Q: The target is a restriction endonuclease from a Candidatus Woesearchaeota archaeon, with this sequence: MLKKRNPEEFYRNSLRGFNAKVLLEHLFKEAGYETYPFGYESLFSRITTGIYREGEQTDTLKRIRSMPDLLVIDNKKKRVNLVEAKFTGFTNTESLIQSKSKIDRYYKYWNDSIIVVIVPTKEYVYAQYISKLDIPKQHYYKSGIKGEIYYFNLEKEFVPIYKIFPEITKEEIKRVRHIIDRIKPEVLRDK

The starting design is a 64-residue minibinder: MTREEIIKEIEKLELEIGDLVGEYVEYERDNDEEKTDERHNEIVKKAKEIEKLAEELREIEAQL

Co-folded model of the target and the binder:
Amino acid sequence: MLKKRNPEEFYRNSLRGFNAKVLLEHLFKEAGYETYPFGYESLFSRITTGIYREGEQTDTLKRIRSMPDLLVIDNKKKRVNLVEAKFTGFTNTESLIQSKSKIDRYYKYWNDSIIVVIVPTKEYVYAQYISKLDIPKQHYYKSGIKGEIYYFNLEKEFVPIYKIFPEITKEEIKRVRHIIDRIKPEVLRDK
Amino acid sequence: MTREEIIKEIEKLELEIGDLVGEYVEYERDNDEEKTDERHNEIVKKAKEIEKLAEELREIEAQL
Repeated sequence: MLKKRNPEEFYRNSLRGFNAKVLLEHLFKEAGYETYPFGYESLFSRITTGIYREGEQTDTLKRIRSMPDLLVIDNKKKRVNLVEAKFTGFTNTESLIQSKSKIDRYYKYWNDSIIVVIVPTKEYVYAQYISKLDIPKQHYYKSGIKGEIYYFNLEKEFVPIYKIFPEITKEEIKRVRHIIDRIKPEVLRDK
Repeated sequence: MTREEIIKEIEKLELEIGDLVGEYVEYERDNDEEKTDERHNEIVKKAKEIEKLAEELREIEAQL
């Protein structure tokens, strides 16, 4: 066991170029889950056979383009989950703002997946099944820049991650929260 | 395998895993341990195939 990195050092290095997927992947691995990358776009910048034309988009193509980030496996308990990783840029708020069209595609094509949100406040890591967010009844808003969006209240509509993934303990979250707190110093600028 | 063939095979496997996860969720809800175990095992098998294909793709891309 020559070069086991301590968990804090790994999280710090992952957060220099912050990637919610990388941080979450490591958090699952430290808890004893196996993780596999899932969305092929994150593995390959583009499909080399070309960009599918907009007029030729099939349900299969739409499903491919909306794949969750991670496949998470608990081999001991024989549990499997598809997970989408999000990081909210809103410091000190328990809200998640997401594109309506993106969430609708997750609901339609990947209904059994879980959204995991990293946020530097309170519980730090929240999770919820897309199917439990009641997407067909969700109110949406129009944003001039972002188009149509959903606004989720993390305290009301999500749960702390340990309620879904109990091997990710409160103690593990405590050990990494100072790293999560440092992700958004730029967000705190009032410029 | 060509780069394009590898990418298409990975996509196919990921779609199959998605279908298997849907089945897993339904059988887990019904407490059908045998069928959930079968889905779990098949998902793991396909995930490992994807890892192998991803390694092959990385080797091809390293050659330009």

Where do they meet?

A: The binder's two helices lie across a largely hydrophobic surface of the target. It includes Tyr36, Leu71, Ile73, Val80 and Leu82 on strands, Phe38, Phe44 and Met67 in loops, and Arg63 and Ile64 on a helix. All the structures and effects described here are computational predictions, judged at the interface, and none is a measurement.

Q: What does Val21→Gln, in the binder's first helix, do?

A: The variant is predicted to bind far worse. Val21 rests against the target's Leu82, and with glutamine there the binder cannot be placed reliably. A polar amide is probably a poor partner for leucine, which offers no hydrogen bonds to replace those with water. Valine stays.

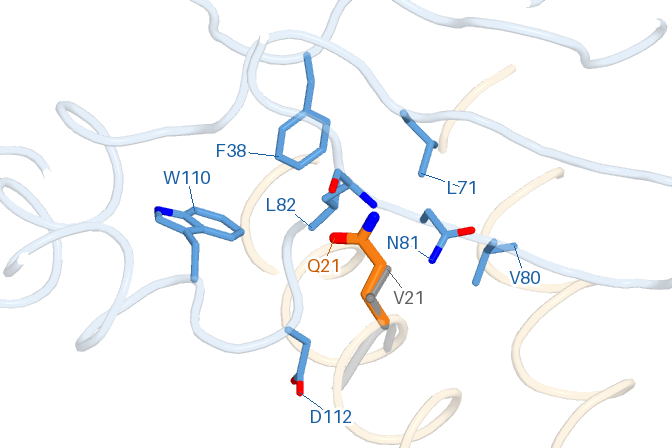
Val21→Gln laid onto the earlier pose, with the old side chain gray, the new one orange and target residues, including Val80, Leu82 and Asp112, blue. Dashes in these pictures mark polar contacts in a single prediction; some don't hold up in repeat predictions, and the text doesn't count them.

Q: And Glu34→Lys, in the second helix?

A: Predicted binding is worse than for the starting design. Glu34 has no steady contact with the target, and the lysine variant's position is uncertain, so the contacts do not explain the loss. The starting design remains the best so far.

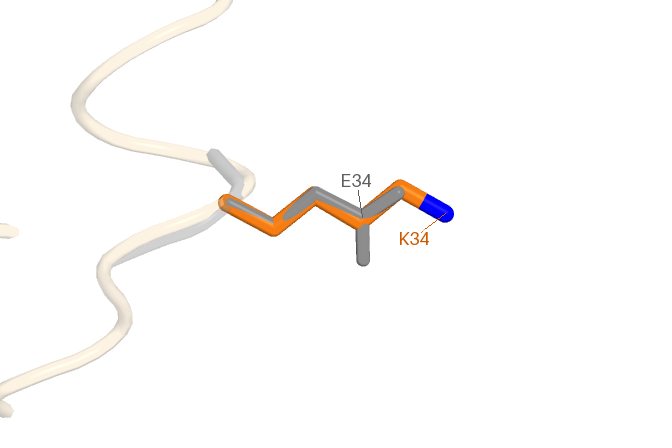
Glu34→Lys laid onto the earlier pose, with no target residue close enough to be drawn.

Q: What about Glu51→Asn together with Leu57→Lys, both in the second helix?

A: This pair is predicted to bind worse and is dropped. Glu51 lies against the target's Tyr36 and Leu57 against its Phe44, while the variant has no dependable binding arrangement. Shortening one side chain and charging the other could each spoil packing on an aromatic ring, but their effects cannot be separated.

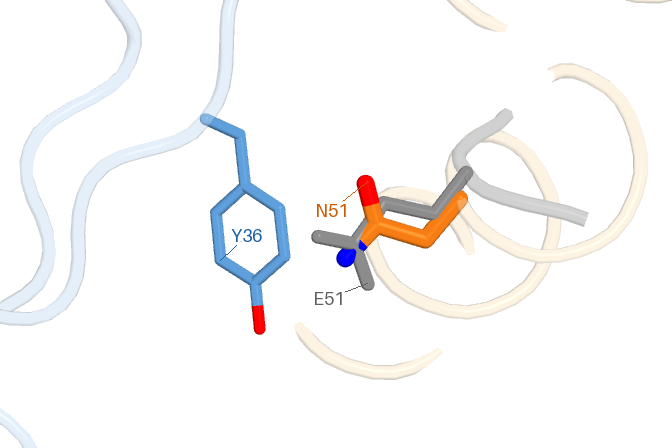
Glu51→Asn beside the target's Tyr36.

Q: How does Glu34→Lys fare when combined with His40→Phe, in the same helix?

A: That design is predicted to bind far better, and it becomes the best so far. His40 hydrogen-bonds to the target's Asn75 and touches Lys78 and Val80. Phe40 gives up that bond and settles against Ile73, Lys78 and Arg79, where its ring plausibly suits the isoleucine and the hydrocarbon stems of the basic residues. Elsewhere, the binder's Ile10 loses contact with the target's Phe44.

Lys34 makes no steady contact and is unfavorable alone, which points to phenylalanine as the source of the gain. Both substitutions carry forward.

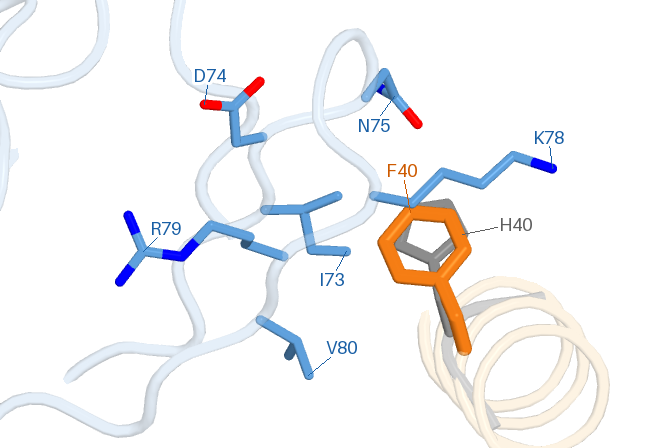
His40→Phe among the target's Ile73, Asn75, Lys78, Arg79 and Val80.

Q: From there, what happens with Glu14→Asn in the first helix?

A: It is predicted to bind worse, so glutamate stays. Glu14 touches the target's Phe38, Gly39 and Met67 and hydrogen-bonds to the backbone of Gly39 and Tyr40, though it sits near the like-charged Glu41. Asparagine keeps the Phe38 and Met67 contacts and bonds to the backbone of Phe38 instead. Relief from repulsion apparently does not make up for what the shorter polar side chain loses.

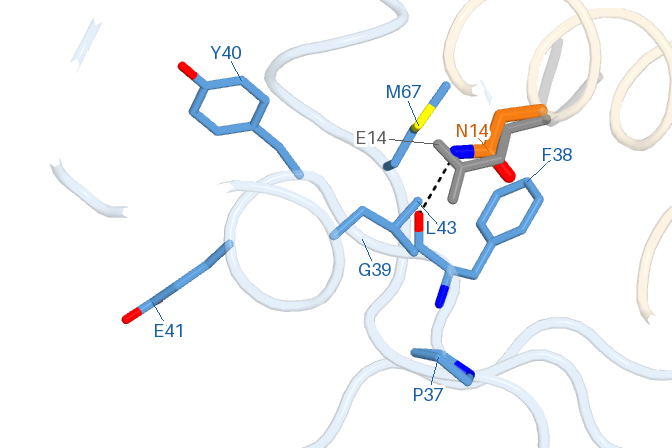
Glu14→Asn with the target's Phe38, Gly39, Tyr40, Glu41 and Met67.

Q: What about Ile17→Ala, one turn further along?

A: Predicted binding becomes far worse. Ile17 reaches the target's Phe38 and Leu71, whereas alanine only grazes Phe38, probably leaving a hollow in the hydrophobic center. New contacts from the binder's Asp37 and Lys48 to the target's Lys78 and Tyr36, respectively, do not compensate. Isoleucine is kept.

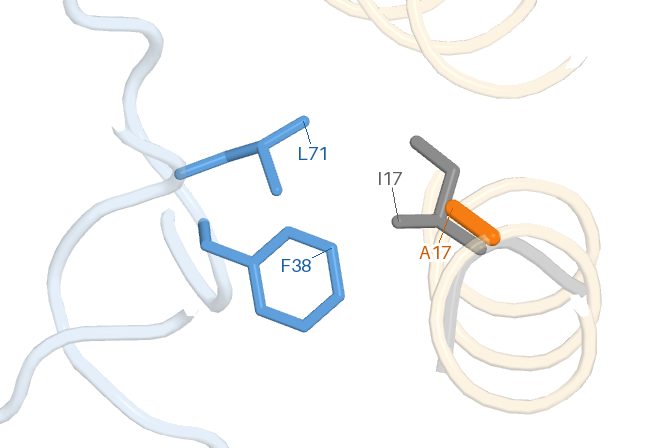
Ile17→Ala beside the target's Phe38 and Leu71.

Q: What does Phe40→Ser do?

A: The serine variant is predicted to bind far worse, and Phe40 stays. Without the ring that lies on the target's Ile73, Lys78 and Arg79, no convincing bound structure emerges. Serine is likely too small and polar to cover that patch.

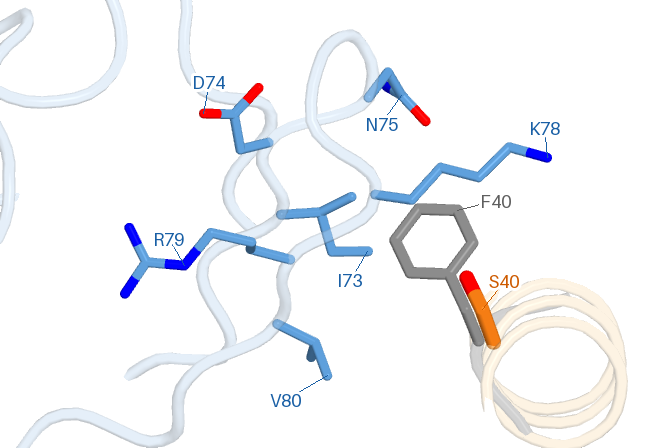
Phe40→Ser laid onto the earlier pose, near the target's Ile73, Lys78 and Arg79.

Q: And Gly18→Tyr, in the first helix?

A: This step gives far worse predicted binding and is discarded. Gly18 just brushes the target's Arg63, Leu82 and Trp110, and tyrosine leaves the binder's placement in doubt. The helix may pass too close to the target here to admit a ring.

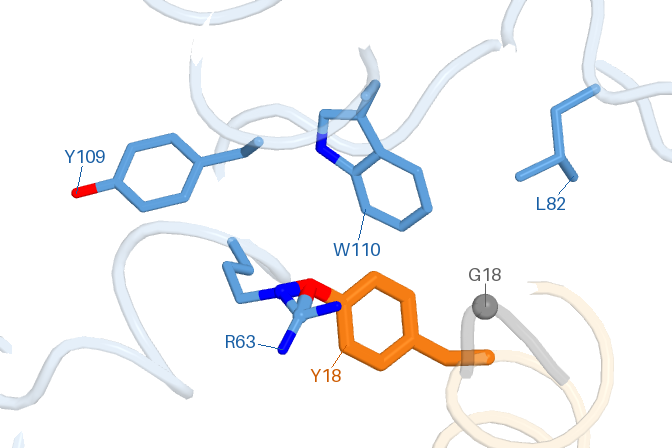
Gly18→Tyr with the target's Arg63, Leu82, Tyr109 and Trp110.

Q: How about Glu28→Tyr, near the end of that helix?

A: Predicted binding is about the same. Either side chain only skims the target's Arg79, suggesting an edge position with room to spare. Elsewhere, the binder's Lys48 gains a hydrogen bond to the target's Tyr36, while its Glu14 stops packing against Gly39. The best design so far keeps Glu28.

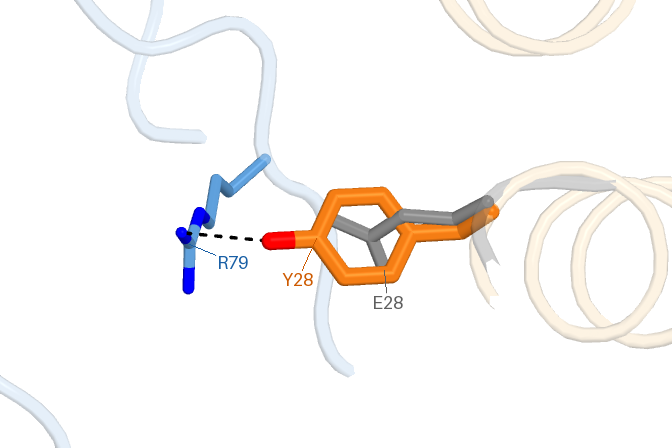
Glu28→Tyr beside the target's Arg79.

Q: What comes of Val21→Phe?

A: It is predicted to bind better and is carried forward. Where valine meets the target's Leu82, phenylalanine spreads across Val80, Asn81, Leu82 and Asp112. Given the glutamine result, this patch seems to reward extra size when it is hydrophobic.

Other binder residues adjust too. Tyr24 moves its hydrogen bond from the backbone of the target's Lys78 to that of Val80, Phe40 picks up Val80, and Ile10 regains Phe44, while Ile17 loses Leu71.

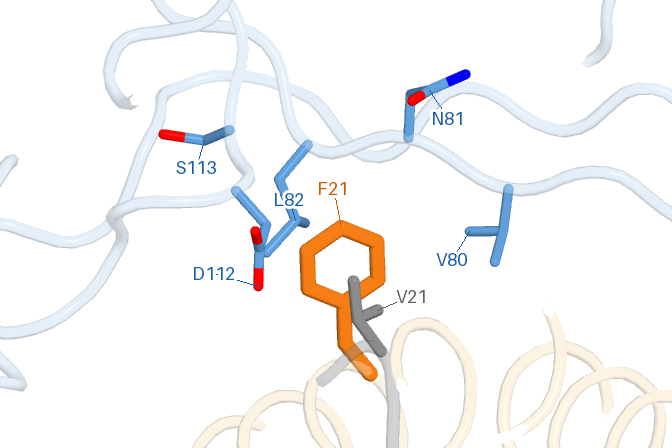
Val21→Phe with the target's Val80, Asn81, Leu82 and Asp112.

Q: What about Tyr24→Ile, a turn along the first helix?

A: That variant is predicted to bind far worse than the best design so far. Tyr24 both leans on the target's Val80 and hydrogen-bonds to its backbone, and with isoleucine the complex is poorly defined. Isoleucine lacks the ring's reach and the hydroxyl, and either loss could matter. Tyrosine stays.

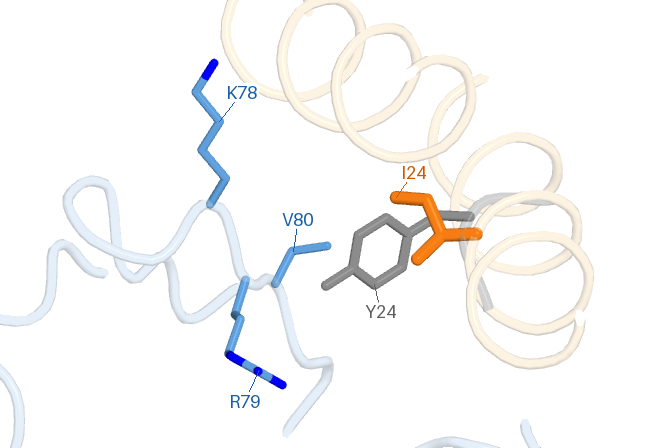
Tyr24→Ile laid onto the earlier pose, beside the target's Lys78, Arg79 and Val80.

Q: How does Gly18→Ala turn out?

A: Far worse binding is predicted, so glycine remains. Glycine lies lightly against the target's Arg63 and Trp110, while alanine's methyl packs against Trp110. The binder's Leu15 also loses the target's Met67, and its Ala54 gains Tyr40. Since both alanine and tyrosine are unfavorable, even a small side chain may disturb how the helix sits. An added contact need not be an improvement.

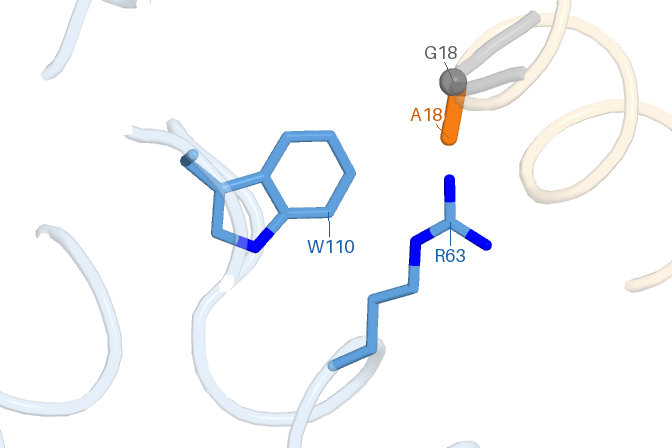
Gly18→Ala beside the target's Arg63 and Trp110.

Q: And Glu14→Ala?

A: This design is predicted to bind better, making it the best so far. Alanine keeps the contacts with the target's Phe38 and Met67 but gives up glutamate's hydrogen bond to the Gly39 backbone. The binder's Leu15 trades the target's Met67 for Arg63, its Ala47 replaces Ile43 against Leu71, and its Ile50 gains Leu43.

Removing the charge is unlikely to be the whole reason, because asparagine does that too. A small nonpolar side chain may fit between Phe38 and Met67 without the cost of burying polar atoms.

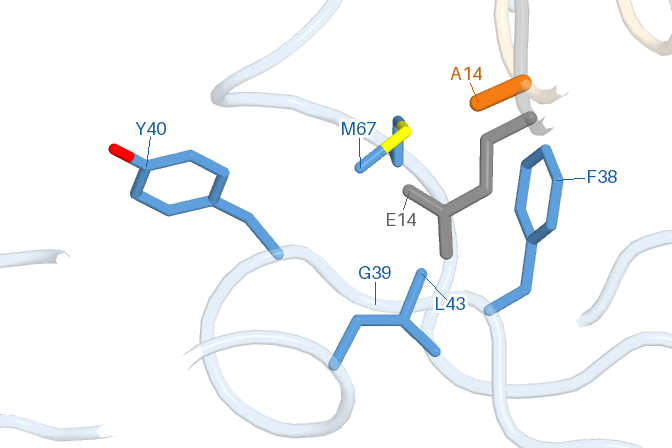
Glu14→Ala with the target's Phe38, Gly39, Leu43 and Met67.

Q: What does Arg58→His do, late in the second helix?

A: It leaves predicted binding essentially unchanged. Arg58 scarcely reaches the target's Ser42, whereas histidine hydrogen-bonds to that residue's backbone, and the binder's Ile10 adds a contact with the target's Leu43. A bond at the rim may be worth little when water can serve as well. Arginine is retained.

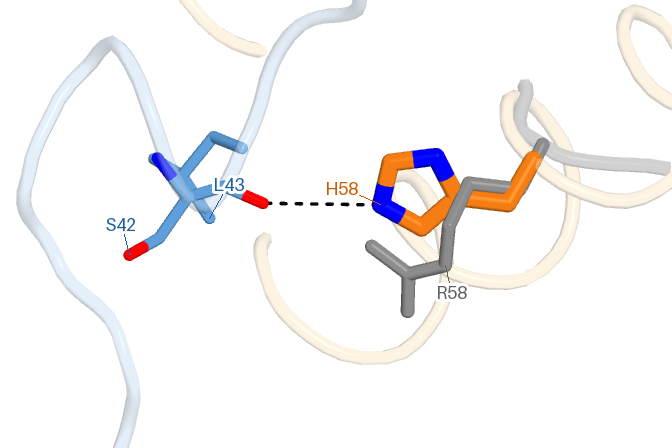
Arg58→His beside the target's Ser42 and Leu43.

Q: What about Phe21→Met?

A: The two are predicted to bind about equally well, and Phe21 stays. Methionine holds on to the target's Val80 and Leu82 but not Asn81 or Asp112, and the hydrogen bond from the binder's Tyr24 returns to the Lys78 backbone. This suggests that covering Val80 and Leu82 matters more than having an aromatic ring.

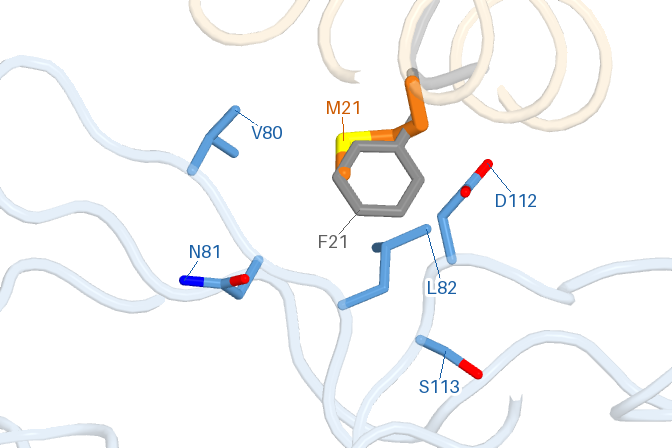
Phe21→Met with the target's Val80, Asn81, Leu82 and Asp112.

Q: Which design is best overall?

A: The one carrying Glu14→Ala, Val21→Phe, Glu34→Lys and His40→Phe. It is predicted to bind far better than the starting design, and its interface is modelled with confidence.

Its sequence is: MTREEIIKEIEKLALEIGDLFGEYVEYERDNDEKKTDERFNEIVKKAKEIEKLAEELREIEAQL

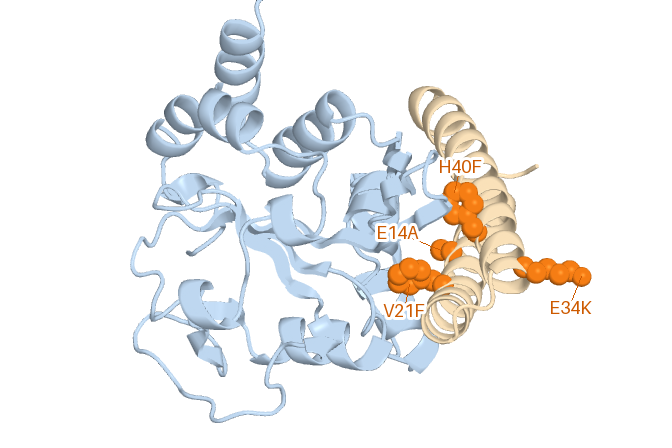
The whole final complex, with the target pale blue, the binder pale orange and the side chains that differ from the start as orange spheres.

Q: So what does this target want from a binder?

A: The predictions favor substantial hydrophobic side chains over the target's strands. That means phenylalanine at binder position 40 against Ile73 and Lys78 through Val80, phenylalanine or methionine at 21 over Val80 and Leu82, and isoleucine at 17 against Phe38 and Leu71. They also favor tyrosine at 24, which combines packing with a hydrogen bond to the target's backbone.

Where the first helix runs close to the target, they favor small residues: alanine at 14, facing Phe38 and Met67, and glycine at 18, facing Trp110. Binder positions 28 and 58 tolerate the substitutions tried, while Glu51 and Leu57 appear worth keeping, though they are only examined as a pair.

The predictions argue against glutamine at 21, serine at 40 and asparagine at 14, all polar groups on largely hydrophobic patches. They also disfavor shrinking Ile17, swapping Tyr24 for isoleucine, and adding a side chain at Gly18.